Biochemist: How can a small helical binder grip a surface where greasy and aromatic patches lie among charged side chains? The target is a SET domain-containing protein-lysine N-methyltransferase from Hyphomicrobiales.

Its sequence is: MLLVDTYLDKSRIQGMGVFAKHAISKGALVWRLDERFDRLIEVGVYESMAGPVKNYLDRYCYPRRSDPRFIVFEADDARYMNHAEEPNFGFLSENEAVALRDIAAGEELTCDYNIFFEDGFEFLGDR

The starting 76-residue minibinder is: SREKERQLAVWRKRARKFKKKFKKFRAHPPKSPEARDRAARPLIREFLGLVVMYYDITGIGLAEEYKLVRFLLRRR

This is the structural model for those sequences.
């Protein structure tokens, strides 16, 4: 769940994006997984699904880092957050994220999925 | 263990086959966003299987790798 006020709008990166409603200070906690609202779906349940519901999960769900036998469905607008190489939103853990710098009101919130992985990155043989 | 090393060898073989498909898709993506999303789905699902299998062998979760792979397949 996002811990700051945001709004959805057209992104210059891809589709819809998540935008800061107010300025956010560097180091502020901006996102936390909230198991009261965010869903952990067993991958076996996901695999048995078909049709538009499964296609929607393919777009927005991701495996949980500590246990990828579950996929994470974020209940709020956080699921629309885009990737960028110069992000302003950074993960402290699979459960918490902070502002990496001061973020102006109206700025798009972005994260870099390319930080701190080992064998996976070498597996892809890229940058 | 020896069993984990055999399982890793199987995983690496599947991963290399996936990597070829991934690179081919990125070199020649479908032109329309809808066609690209539809064509990417099987690859996204295949990679999720590789993530789960890798975790079962090693205890290592490839969650950020999954997010990046999906982004690269759907974007551009």
């Amino acid at each position: 769940m996002l811990l700051v006020d945001t709004y959805l709008d057209k992104s210059r990166i891809q589709g819809m994006g998540v935008f800061a409603k107010h300025a956010i200070s560097k180091g502020a906690l901006v996102w936390r997984l909230d198991e009261r609202f965010d869903r952990l779906i067993e991958v076996g349940v996901y695999e048995s699904m078909a049709g538009p519901v499964k296609n929607y999960l393919d777009r927005y769900c991701y495996p949980r880092r500590s246990d990828p036998r579950f996929i994470v469905f974020e209940a709020d607008d956080a699921r629309y957050m885009n990737h960028a190489e110069e992000p302003n939103f950074g993960f402290l853990s699979e459960n918490e994220a902070v502002a990496l710098r001061d973020i102006a009101a109206g700025e798009e919130l972005t994260c870099d999925y390319n930080i701190f992985f080992e064998d996976g990155f070498e597996f892809l043989g890229d940058r | 263990s020896r069993e984990k090393e055999r399982q890793l060898a199987v995983w690496r073989k599947r991963a290399r086959k996936f990597k070829k498909k991934f690179k081919k898709f990125r070199a020649h993506p479908p032109k329309s966003p809808e066609a690209r999303d539809r064509a990417a789905r099987p690859l996204i699902r295949e990679f999720l299987g590789l993530v789960v299998m890798y975790y079962d062998i090693t205890g290592i979760g490839l969650a950020e790798e999954y997010k990046l792979v999906r982004f690269l397949l759907r974007r551009r």

Structural biologist: Every structure and binding effect here is computed rather than measured.

Biochemist: The first step swaps R41Q and Y55V in binder helix 2. R41 contacts target N55 and D58; Y55 contacts target S66, D67 and P68. Does the variant retain less affinity than the start?

Structural biologist: Yes, far less is predicted. No reliable bound arrangement emerges, and neither swap can be blamed alone.

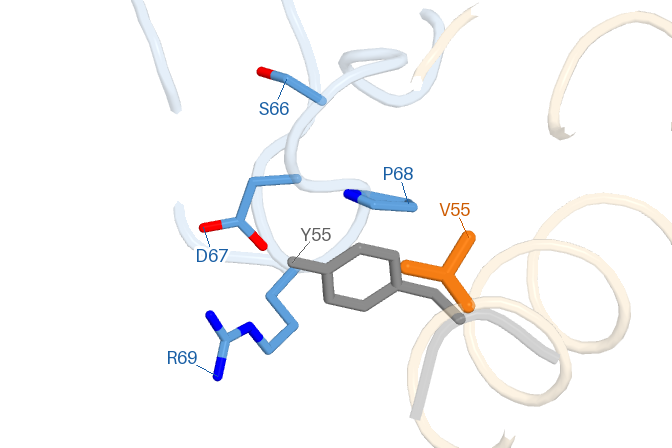
Y55V overlaid on the earlier pose near target S66, D67 and P68, with the old side chain gray, the new orange and target residues blue. Each close-up shows one of several predicted models, with close polar atoms joined by dashes; the discussion ignores those that don't recur across predictions.

Biochemist: Binder loop residue G61 only grazes target R65 and P68. Is complex formation favoured or disfavoured by G61Y?

Structural biologist: Strongly disfavoured in the prediction, with no convincing docking. The loop may need glycine's small size or backbone freedom.

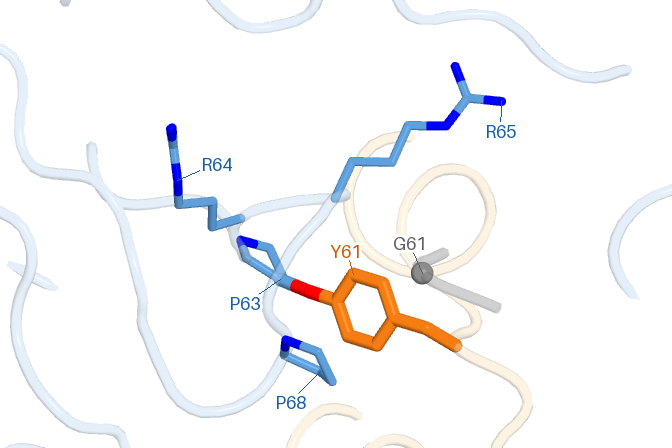
G61Y near target R65 and P68.

Biochemist: D37, in binder helix 2, forms a salt bridge with target R59. Would D37L mature affinity?

Structural biologist: No, predicted affinity erodes sharply, and the binder's placement becomes uncertain. Leucine cannot pair with arginine's charge, which probably explains the loss.

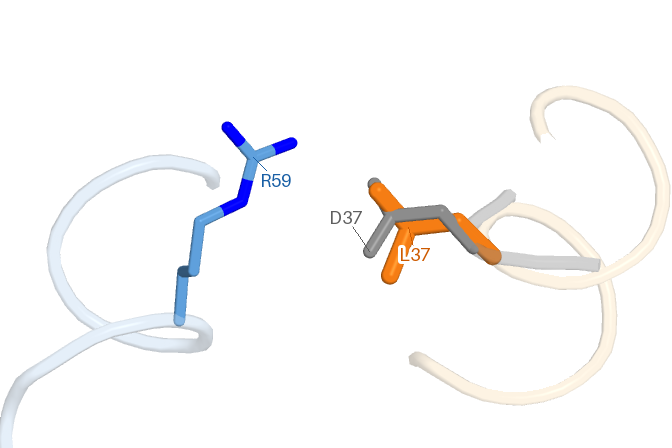
D37L overlaid on the earlier pose beside target R59.

Biochemist: On that helix, V52 rests against target V43. Is V52L a poorer binder?

Structural biologist: No, it is modelled as better and becomes the running best. L52 touches both target V43 and P68. Its longer reach seems to outweigh lost contacts at binder L48 and Y55.

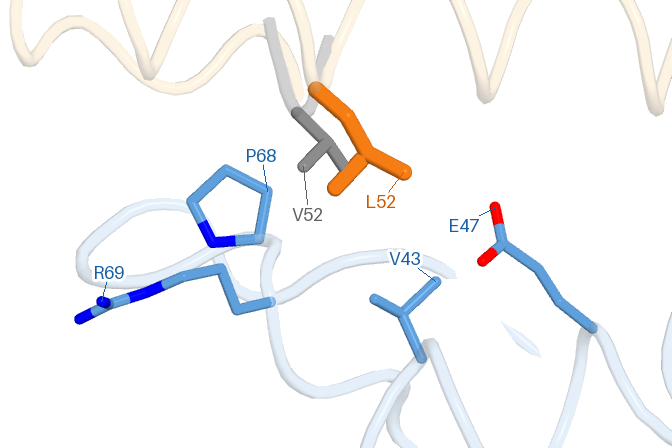
V52L near target V43 and P68.

Biochemist: L68, in binder helix 3, meets target H83, Y113 and N114. Does L68Y lose or gain affinity?

Structural biologist: It gains predicted affinity and is carried forward. Tyrosine keeps those partners and adds target F117, so a broad ring appears to suit this aromatic patch.

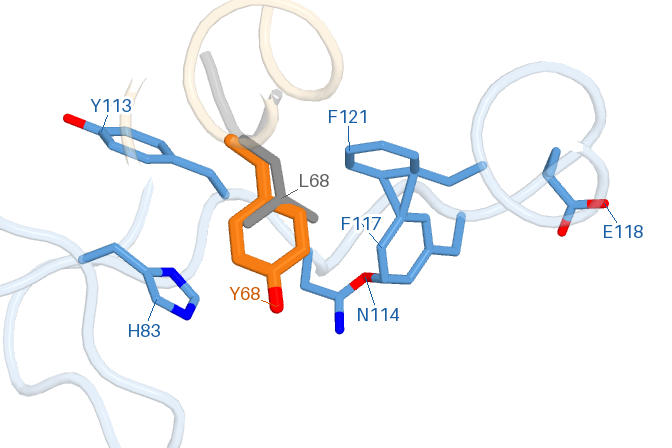
L68Y among target H83, Y113, N114 and F117.

Biochemist: A63S and E64R come together in helix 3. A63 touches target R65; E64 pairs with that arginine and contacts target Y113 and F116. Is less affinity retained?

Structural biologist: No, about the same is predicted, so neither is kept. S63 hydrogen-bonds to the backbone of target P63, while R64 trades the glutamate's contacts for target I115. Gain and loss may cancel.

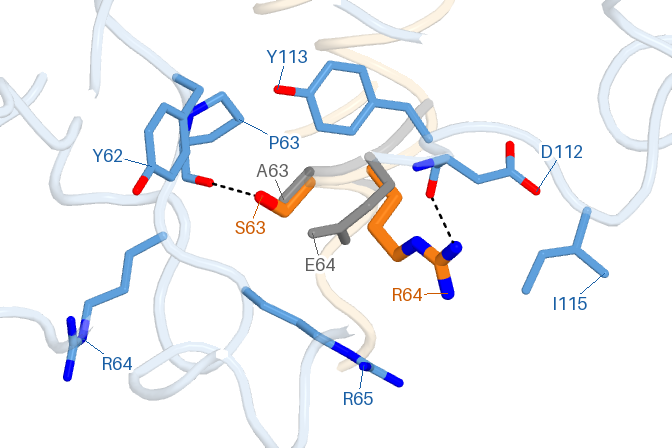
A63S and E64R near target P63, R65 and I115.

Biochemist: R16, in binder helix 1, has no lasting target contact. Does R16M favour complex formation?

Structural biologist: Computed formation is essentially unaffected, and the running best stands. Binder W11 picks up target F123, but methionine itself finds no regular partner.

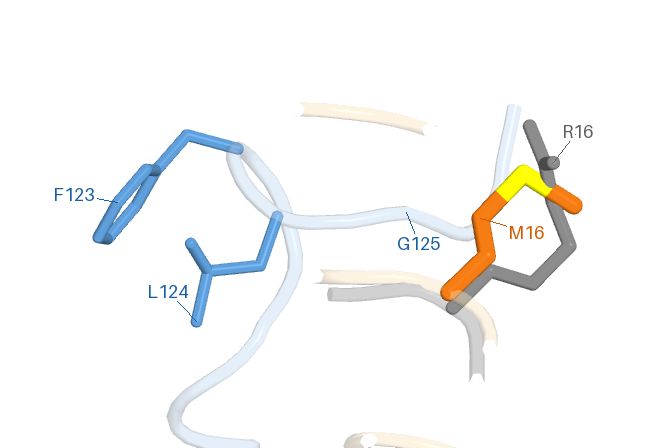
R16M with target F123 and L124.

Biochemist: This step pairs R41Y with R70S. Binder R41 bonds to target N55 and D58; R70, in helix 3, hydrogen-bonds to the target backbone at D58, R59 and C61. Would the pair mature affinity?

Structural biologist: No, it greatly erodes predicted affinity. Y41 still touches target N55 and D58 and bonds to R59, but S70 disengages. Losing the backbone bonds is a plausible cause, though the swaps are not separated.

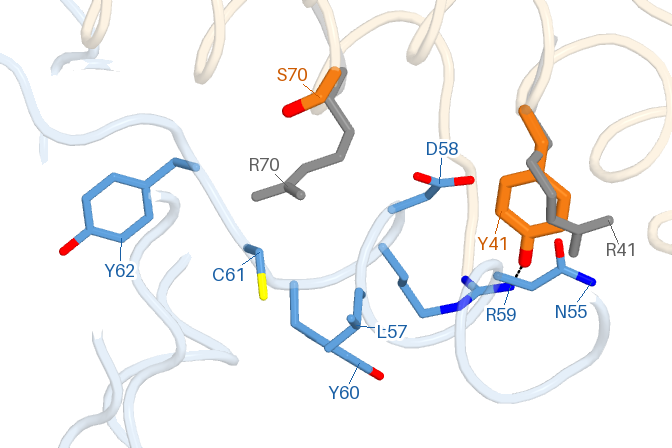
R41Y and R70S near target N55, D58, R59 and C61.

Biochemist: In helix 3, E65 pairs with target R65 and touches F116, while binder K67 lies against target Y62 and Y113. Do E65V and K67V make a poorer binder?

Structural biologist: Yes, far poorer by prediction, with no dependable complex. Lost charge pairing or valine's low helix propensity could be responsible.

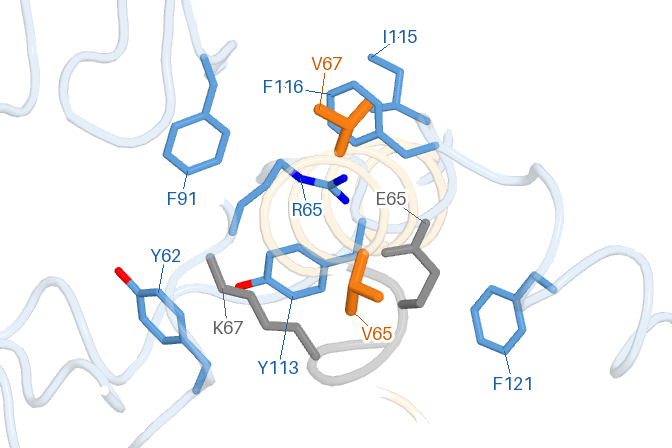
E65V and K67V overlaid on the earlier pose near target Y62, R65 and Y113.

Biochemist: Binder A63 sits against target R65. Does A63Y lose or gain affinity?

Structural biologist: It loses heavily in the model. Tyrosine adds target Y62, but binder R41 loses its salt bridge to target D58, and binder Y55 leaves target R69. Since serine is tolerated alongside E64R, bulk is the likely problem.

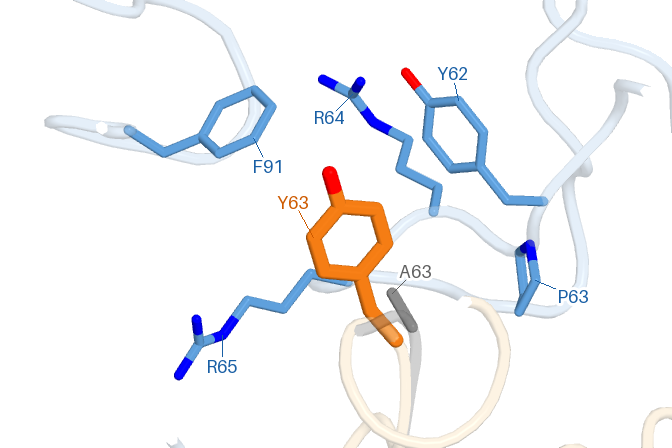
A63Y near target Y62 and R65.

Biochemist: K19, in binder helix 1, touches target F123 and L124 and bonds to the former's backbone. Does K19L retain less affinity?

Structural biologist: No, roughly the same is expected, and lysine stays. Leucine meets target F121 while binder W11 gains target F123, perhaps compensating.

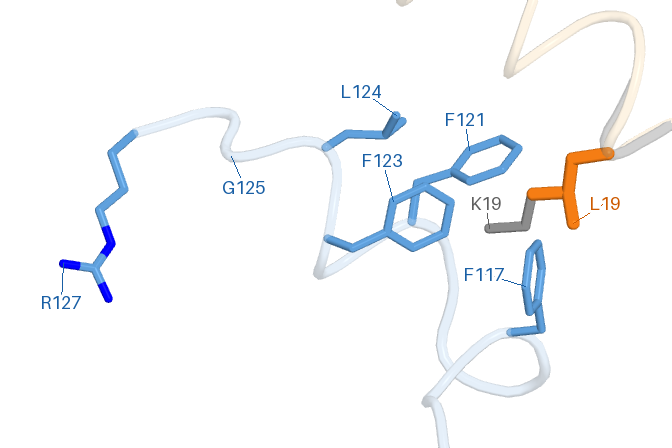
K19L near target F121, F123 and L124.

Biochemist: Now take R41H with R74F. Binder R41 bonds to target N55 and D58, and R74, in the binder's tail, contacts target Q14 and R59. Is complex formation favoured or disfavoured?

Structural biologist: Favoured, the prediction says, and both join the running best. H41 hydrogen-bonds to target D58, and F74 lies against target D58 and R59. Both old arginines sit near that positive R59, so reduced repulsion may help, though neither swap earns separate credit.

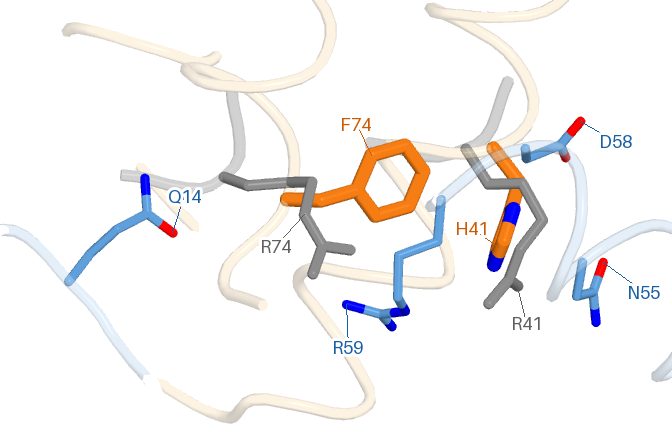
R41H and R74F near target D58 and R59.

Biochemist: Y66, in binder helix 3, covers target Y62 and P63. Would Y66N mature affinity?

Structural biologist: No, modelled affinity erodes. Asparagine keeps only target P63, suggesting that contact between the two tyrosines matters.

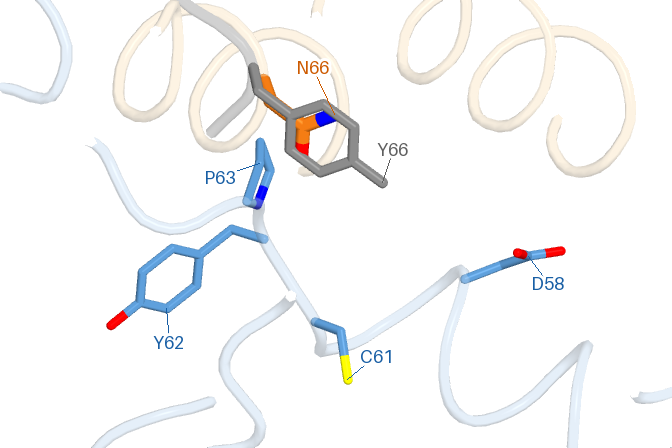
Y66N beside target Y62 and P63.

Biochemist: K23, in binder helix 1, has no consistent target partner. Is K23M a poorer binder?

Structural biologist: No, it is predicted to be about equivalent and is not kept. Methionine also stays unengaged, presumably explaining the indifference.

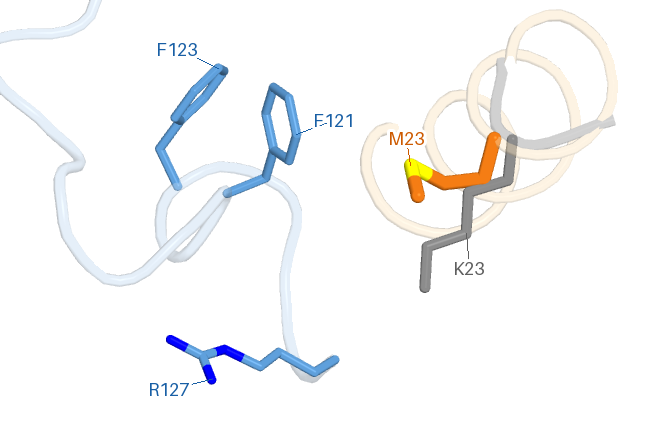
K23M with target F121, F123 and R127.

Biochemist: Binder K19 now touches just target F123. Does K19W lose or gain affinity?

Structural biologist: Neither appreciably, as computed, so lysine remains. Tryptophan makes no persistent contact; together with the leucine result, that suggests this position contributes little.

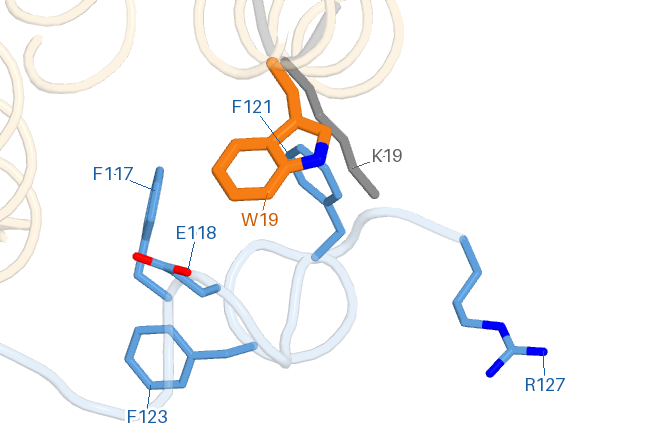
K19W near target F121 and F123.

Biochemist: I44, in binder helix 2, leans on target D58. Does I44Y retain less affinity than the running best?

Structural biologist: Yes, far less is predicted, despite new hydrogen bonds to the target backbone at D58 and C61. The contacts do not explain this; crowding is one possibility.

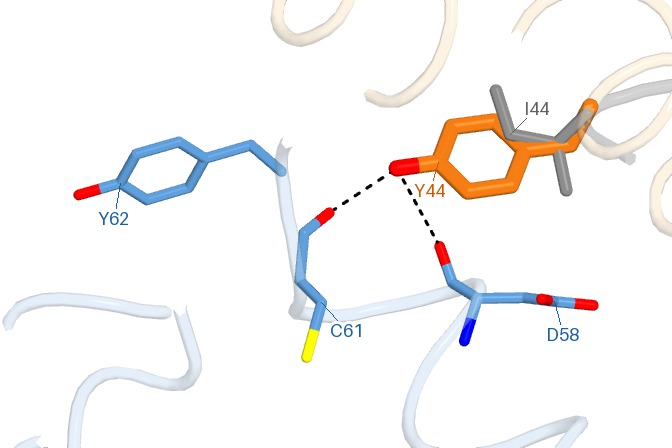
I44Y near target D58 and C61.

Biochemist: F47, in binder helix 2, nestles against target F121 and L124. Is complex formation favoured or disfavoured by F47W?

Structural biologist: Neither; modelled formation hardly changes, and phenylalanine stays. Tryptophan contacts target F123 instead, perhaps exchanging one greasy contact for another.

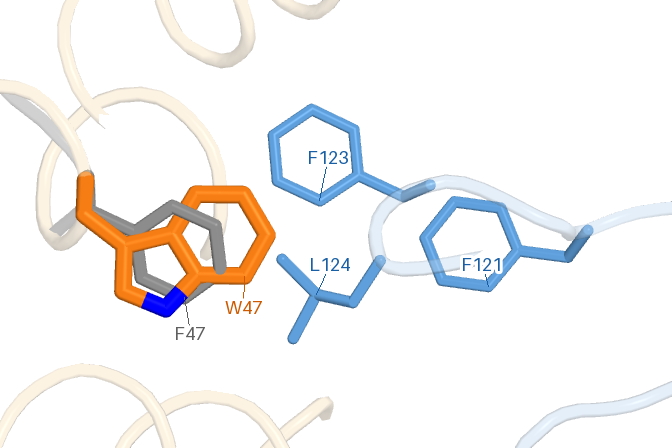
F47W near target F121, F123 and L124.

Biochemist: Which design is best overall?

Structural biologist: The one carrying R41H, V52L, L68Y and R74F. It is predicted to bind far better than the start, with a confidently modelled interface.

Its sequence is: SREKERQLAVWRKRARKFKKKFKKFRAHPPKSPEARDRAAHPLIREFLGLVLMYYDITGIGLAEEYKYVRFLLFRR

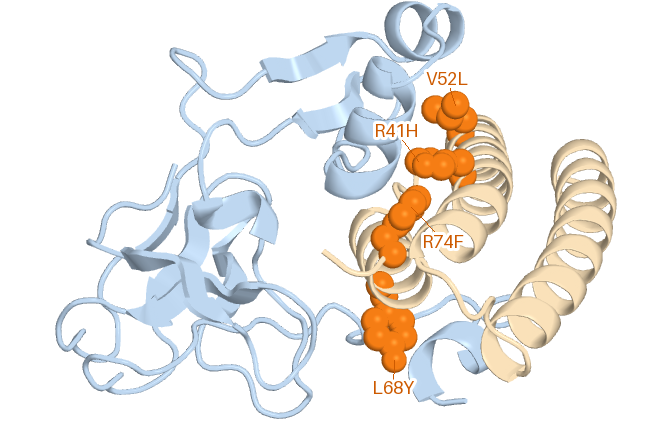
The whole final complex, with the target pale blue, the binder pale orange and side chains that differ from the start as orange spheres.

Biochemist: What does this target want from a binder?

Structural biologist: The predictions favour an interface carried mainly by helices 2 and 3. They prefer leucine at binder position 52, spanning target V43 and P68, and tyrosines at 66 and 68 against the target's aromatic patches. Around target D58 and R59, they favour an acidic binder D37, with H41 and F74 together replacing two arginines. Binder R70 probably earns its place there through hydrogen bonds to the target backbone.

They disfavour bulky rings at binder positions 44, 61 and 63, even where contacts are added. Binder Y55, E65 and K67 are sensible to keep, though that evidence comes from paired swaps. Binder positions 16, 19, 23 and 47 tolerate the swaps tried without predicted gain. Overall, the predictions favour modestly extending existing hydrophobic contacts while preserving the pairing with target R59 and keeping the small residues around the start of helix 3 small.